# Changing a nanobody's interface with a carrier domain

The target is a bacterial carrier domain-containing protein.

Target sequence: MSIRSTILTQVEQVANEQNRKLATLTDDVVLMDTGLDSLCFAILVARLEDALGFDPFSSADDTNYPVTMGDFIKFYEDAAQ

Starting nanobody, numbered sequentially along the chain: QVQLQESGGGLVQPGGSLRLSCAASGSFRRIFAMGWYRQAPGKQREQVATIYLFGGTDYADSVKGRFTISRDNAKNTVYLQMNSLKPEDTAVYYCNALVLLPNGDVEESWGQGTQVTVSS

Predicted structure:
């Protein structure tokens, strides 16, 4: 399963568990507009660390944090290399 | 658990500025919201400003344009820059954090509070 597919699967699982309705997830959607709140993102990042074996935000510079869903996925894809 | 250490309060004249800081320490998986509440004598505690994991911010209407919340993720520290202070801003300011713990539980943590007094 690709990193992108793993991320999108976990997004849907977290949204369902937290009773959140997701917007259509394109790469251009701003993270704050996805339907996920900050708790959902914290849970998501934790689950992705468990699934992928790394947390790219633990060493990330604040100025480089992702803004869109596409940025978020790329952040993980770049860290995996 | 999470401990919050506040600093930066004090006495200031109307129109002046203060900068509050709050550093988080302890055992946590991720802090997903940090911010400031305030409580004036005889009033309920109210939200002042909150910053969220991926950059969203919330401000009380009464402080918009005068207060700015920011953070340093490497230090787990949030700052509140308070400009154009008014006597109505006089309160105890409390740092607050919402934290995902290593066991998966959510914890809400509060600082001890720092007094801000705006008076001539």

All structures and binding outcomes here are computed predictions, not assay results.

## CDR1 and CDR3 along the target's helix

The first step is R29K/F32M/V106I. Binder R29 forms salt bridges with target E49 and D50 and hydrogen-bonds to the A46 backbone. Binder F32 lies against target S38, L39 and A42, and binder V106 against target L39. Once these changes are introduced, the nanobody becomes a much weaker binder in the prediction. No reliable pose emerges, and no single change can be blamed.

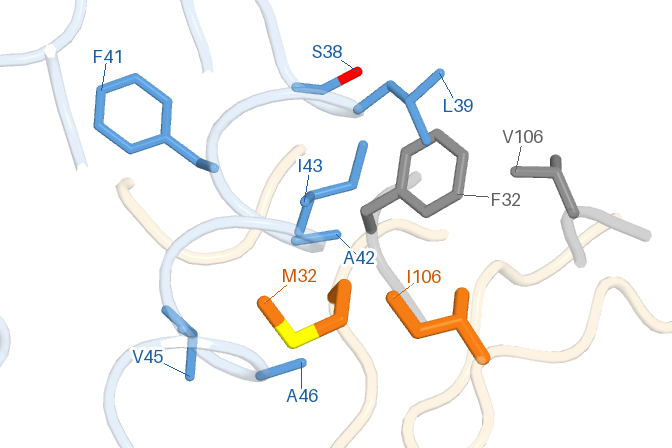
F32M and V106I near target S38, L39 and A42, with old side chains gray, new ones orange and target residues blue. Here and below, any dashes link polar atoms that lie close in one sampled model; the description keeps to bonds found in a majority of the models.

Next comes R30L. Binder R30 touches target A42 and pairs with D55. The variant shows a predicted loss of affinity. Leucine touches target A42 and V45, probably too little to repay the missing salt bridge and the packing lost at binder L53, L100 and V106. The starting design remains the parent.

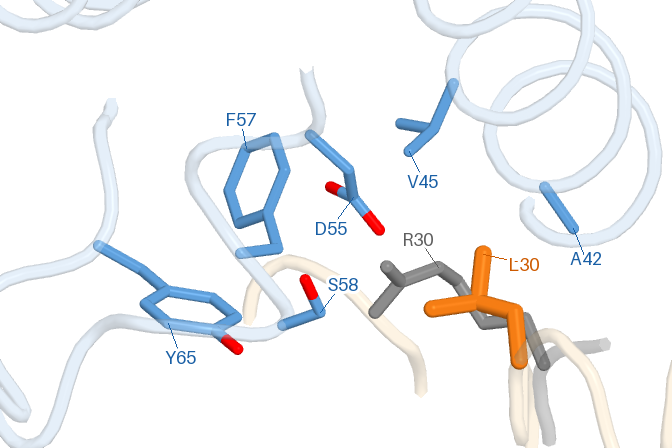
R30L near target A42, V45 and D55.

R30L/N103T/G104K replaces the same arginine along with two CDR3 residues that have no steady target contact. The short version: likely better binding, so this becomes the parent. The pose shifts. Binder L30 meets target F57, while binder K104 rests on target A46 and forms a salt bridge with D50. Binder R29 trades target D50 for D55, and binder F32 gains target F41 and V45. T103 still makes no steady contact. Covering both aspartates while adding hydrophobic packing may explain the gain.

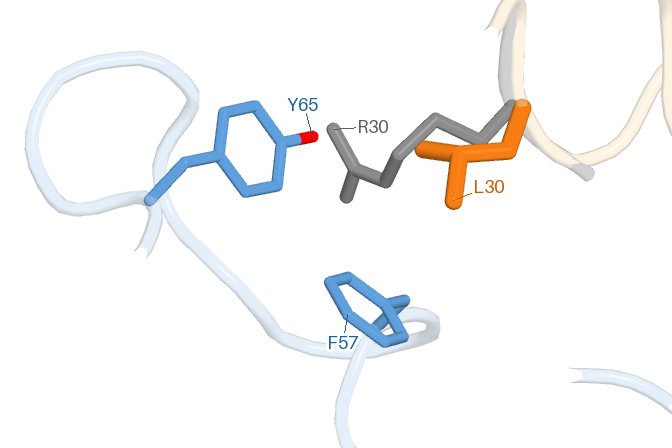
R30L near target F57 and Y65, with the old binder laid onto the new pose.

K104G removes the lysine that touches target A46 and D50. With glycine restored, the nanobody is predicted to bind much more weakly. Position 104 loses contact, the pose shifts, and binder F32 leaves target F41 and V45. This step isolates K104, whose salt bridge probably holds the new pose in place.

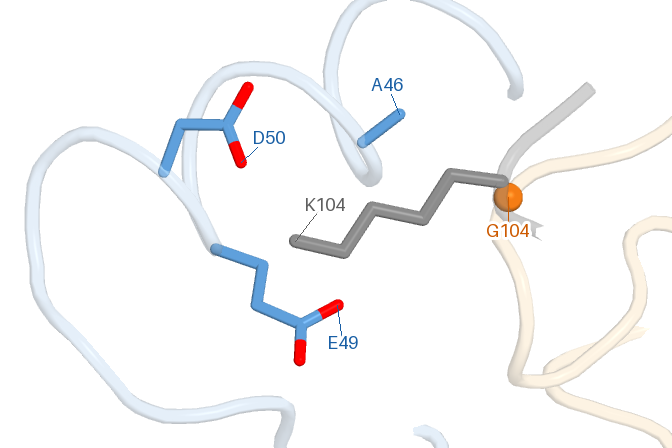
K104G near target A46, E49 and D50.

## CDR2 and the neighboring loops

Y52R/L53P changes two CDR2 residues, which in the parent lie against target M32 and Y65, respectively. Predicted affinity falls steeply, and the model cannot place the binder with confidence. A charge may suit the methionine poorly, or proline may distort the loop.

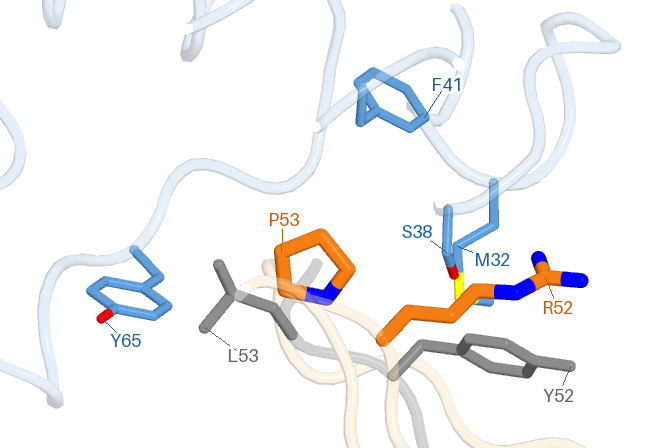
Y52R and L53P near target M32 and Y65.

In A33S/L100M/K104G, binder A33 grazes target S38, binder L100 grazes target A42, V45 and A46, and the lysine pairs with target D50. In short, binding is likely much worse, with no dependable pose. K104G is costly by itself, so this says little about the other two changes.

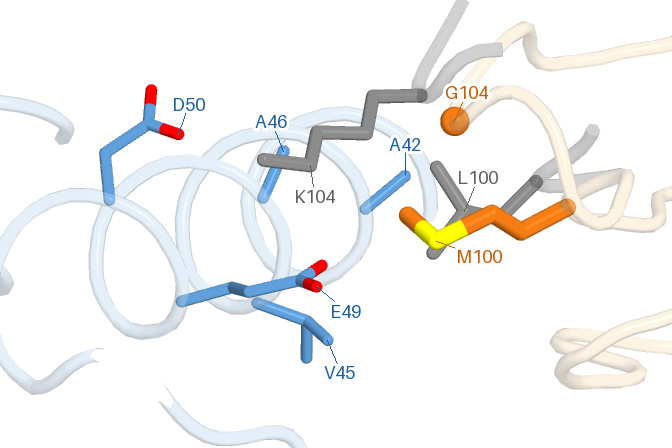
L100M and K104G near target A42, V45, A46 and D50.

Y52W enlarges the ring resting on target M32. With it, the nanobody becomes a far weaker binder in the model. Tryptophan reaches target L31, M32, S38 and F41, so the contacts do not explain the loss. The larger ring may fit awkwardly, or the tyrosine hydroxyl may matter.

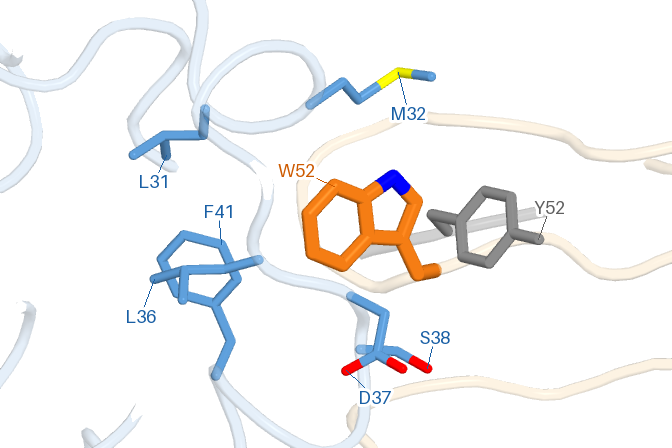
Y52W near target L31, M32, S38 and F41.

## The surface around target S38 and L39

V106I now appears alone, at a valine touching target L39 and A42. The variant brings a predicted affinity gain and becomes the parent. Isoleucine keeps both contacts and adds target I43, while framework N73 of the binder gains a hydrogen bond to target D62. One extra carbon seems to fill out this hydrophobic patch. The same change was part of the opening step, which shows how a combination can hide what one member has to offer.

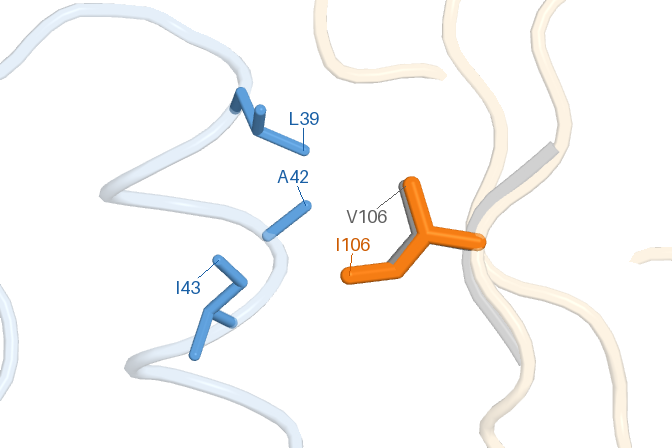
V106I near target L39, A42 and I43.

G55W puts a large side chain where the binder's glycine only brushes target M32. The verdict: likely much worse binding. Tryptophan contacts target M32, D37, S38 and F41, but binder Y52 loses target M32 and binder N73 loses its hydrogen bond. The new ring may displace its neighbor, and the loop may also need glycine's flexibility.

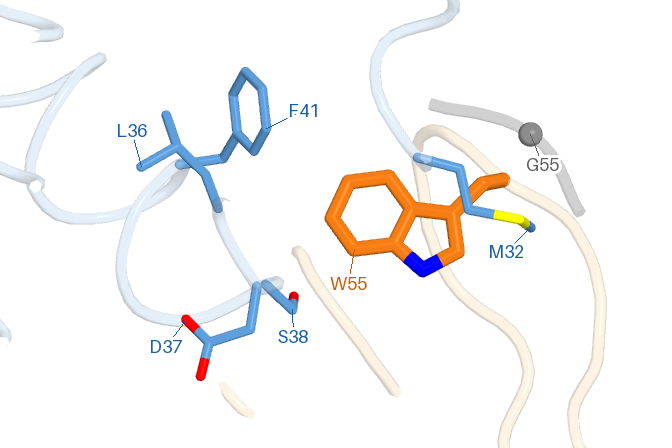
G55W near target M32, D37, S38 and F41.

A33Y/E107L changes an alanine that skims target S38 and a glutamate with no steady contact. With both in place, the nanobody is predicted to bind more tightly, and it becomes the parent. Binder Y33 packs against target S38, L107 makes no steady contact, and binder N73 leaves target D62. Fuller packing could help, as could removing a negative charge near an acidic target, but neither change is tested alone.

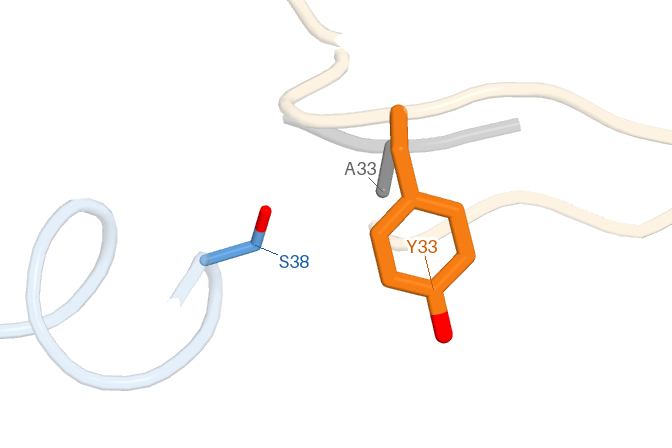
A33Y near target S38.

## The hydrophobic center and its rim

L30E/L98A replaces binder leucines that contact target F57 and S38, respectively. The result is a large predicted loss of affinity, with no trustworthy pose. Glutamate may be repelled by nearby target D55, and alanine may leave a gap.

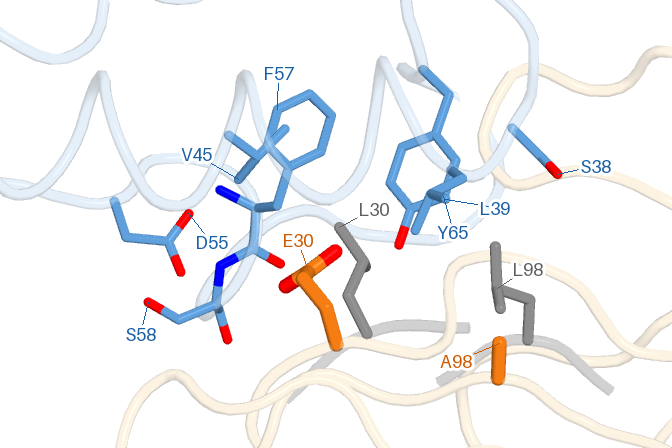
L30E and L98A near target S38, D55 and F57.

L30I/F32I alters the leucine on target F57 and the phenylalanine on target F41, A42 and V45. Put briefly, binding is likely far worse. The pose shifts: binder I30 moves to target A42, V45 and A46, and binder I32 to target S38, L39 and A42. Binder R29 returns to its starting contacts, while Y33 and Y52 lose their packing. Both new residues are hydrophobic, which suggests that shape matters too.

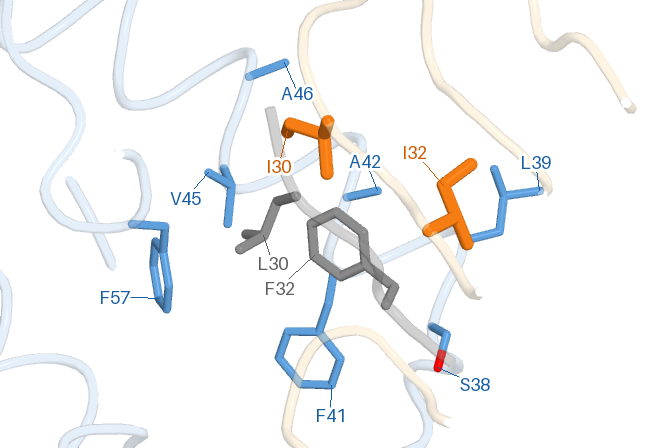
L30I and F32I near target F41, A42, V45 and F57.

L30R/I106P changes the binder's contacts with target F57 and with target L39, A42 and I43. Once it is introduced, modelled binding becomes much weaker, and no convincing pose is found. Arginine served at position 30 in the starting pose but may not suit this one, and proline could disrupt CDR3.

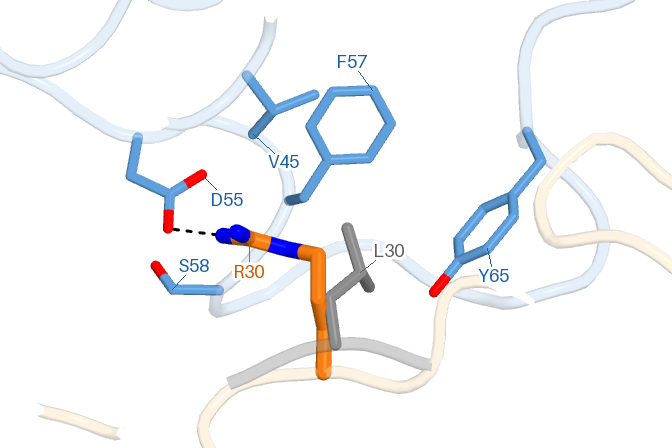
L30R near target D55 and F57.

F54L/L98F/I106E involves three packing residues. Binder F54 sits among target L31, F41, F57, P66 and F72, binder L98 on target S38, and binder I106 on the target's L39 patch. Predicted affinity drops sharply, and the pose is uncertain. An underfilled pocket, crowding at 98 or a charge against hydrophobic surface could each be responsible.

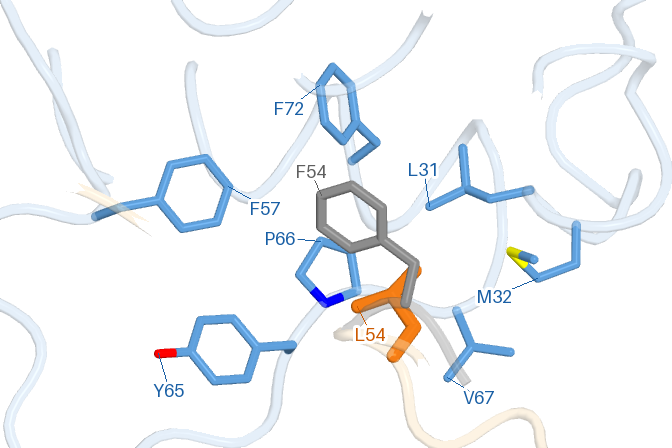
F54L near target L31, F57, P66 and F72, with the variant laid onto the earlier design's pose.

R29H/F32V replaces the arginine bridging target E49 and D55 and the ring on target F41, A42 and V45. The short version: likely much worse binding. Histidine hydrogen-bonds to target D55 but forms neither salt bridge, and valine touches only target S38 and A42. Binder Y33, Y52 and L98 also lose their packing. Small gains at binder L30 and F54 apparently cannot offset the lost charge and reach.

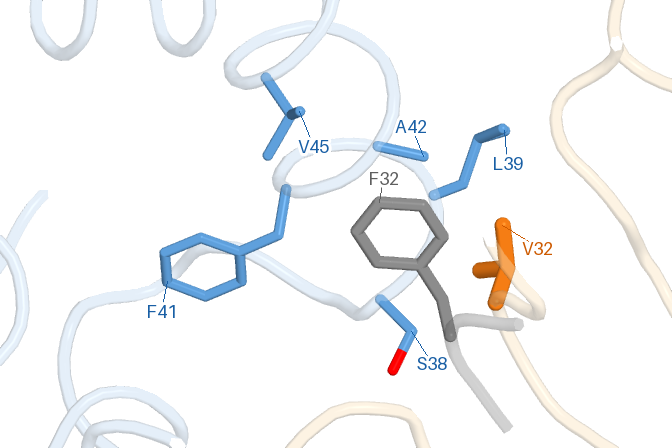
F32V near target S38, F41, A42 and V45.

L30Q/F32Q/K104N puts amides in place of the two CDR1 residues on target F57, F41, A42 and V45, and of the lysine on target E49 and D50. With these changes the nanobody is expected to bind far more weakly, and its position cannot be assigned reliably. Neutral polar groups probably replace neither the hydrophobic packing nor the salt bridge.

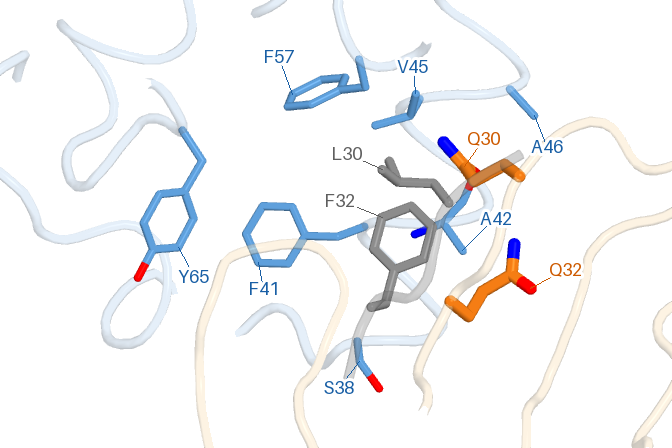
L30Q and F32Q near target F41, A42, V45 and F57.

L100F enlarges a binder residue that lightly touches target A42, V45 and A46. The variant shows a large predicted affinity loss. Phenylalanine packs against target V45 and A46, which does not account for the result, although there may be too little room for a ring.

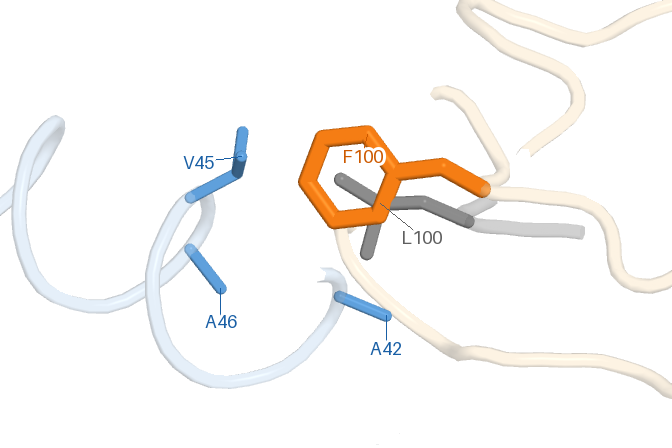
L100F near target A42, V45 and A46.

## What this target wants

The best design carries R30L/A33Y/N103T/G104K/V106I/E107L. It has a confidently modelled interface and is predicted to bind far better than the starting nanobody.

Its sequence: QVQLQESGGGLVQPGGSLRLSCAASGSFRLIFYMGWYRQAPGKQREQVATIYLFGGTDYADSVKGRFTISRDNAKNTVYLQMNSLKPEDTAVYYCNALVLLPTKDILESWGQGTQVTVSS

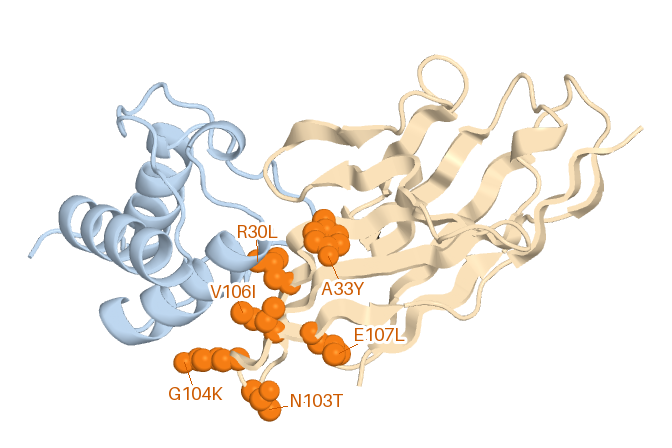
The whole final complex, with the target pale blue, the binder pale orange and side chains that differ from the start as orange spheres.

The predictions favor a hydrophobic center bordered by positive charges. Binder K104, paired with target D50, and binder I106, against target L39, A42 and I43, have the clearest support because each is tested alone. Binder R29 complements target E49 and D55.

In the center, the favored design keeps phenylalanine at binder 32 for target F41, A42 and V45, and at binder 54 for the pocket around target F57 and F72. Binder L30 covers target F57, but appears in a favored design only alongside K104. Binder Y33 and L98 meet target S38, while binder Y52 and L53 meet target M32 and Y65. Evidence for most of these comes from combined changes.

The predictions argue against removing the positive charges, putting polar or smaller residues in the center, and adding bulky rings at binder 52, 55 or 100, where new contacts come with weaker predicted binding.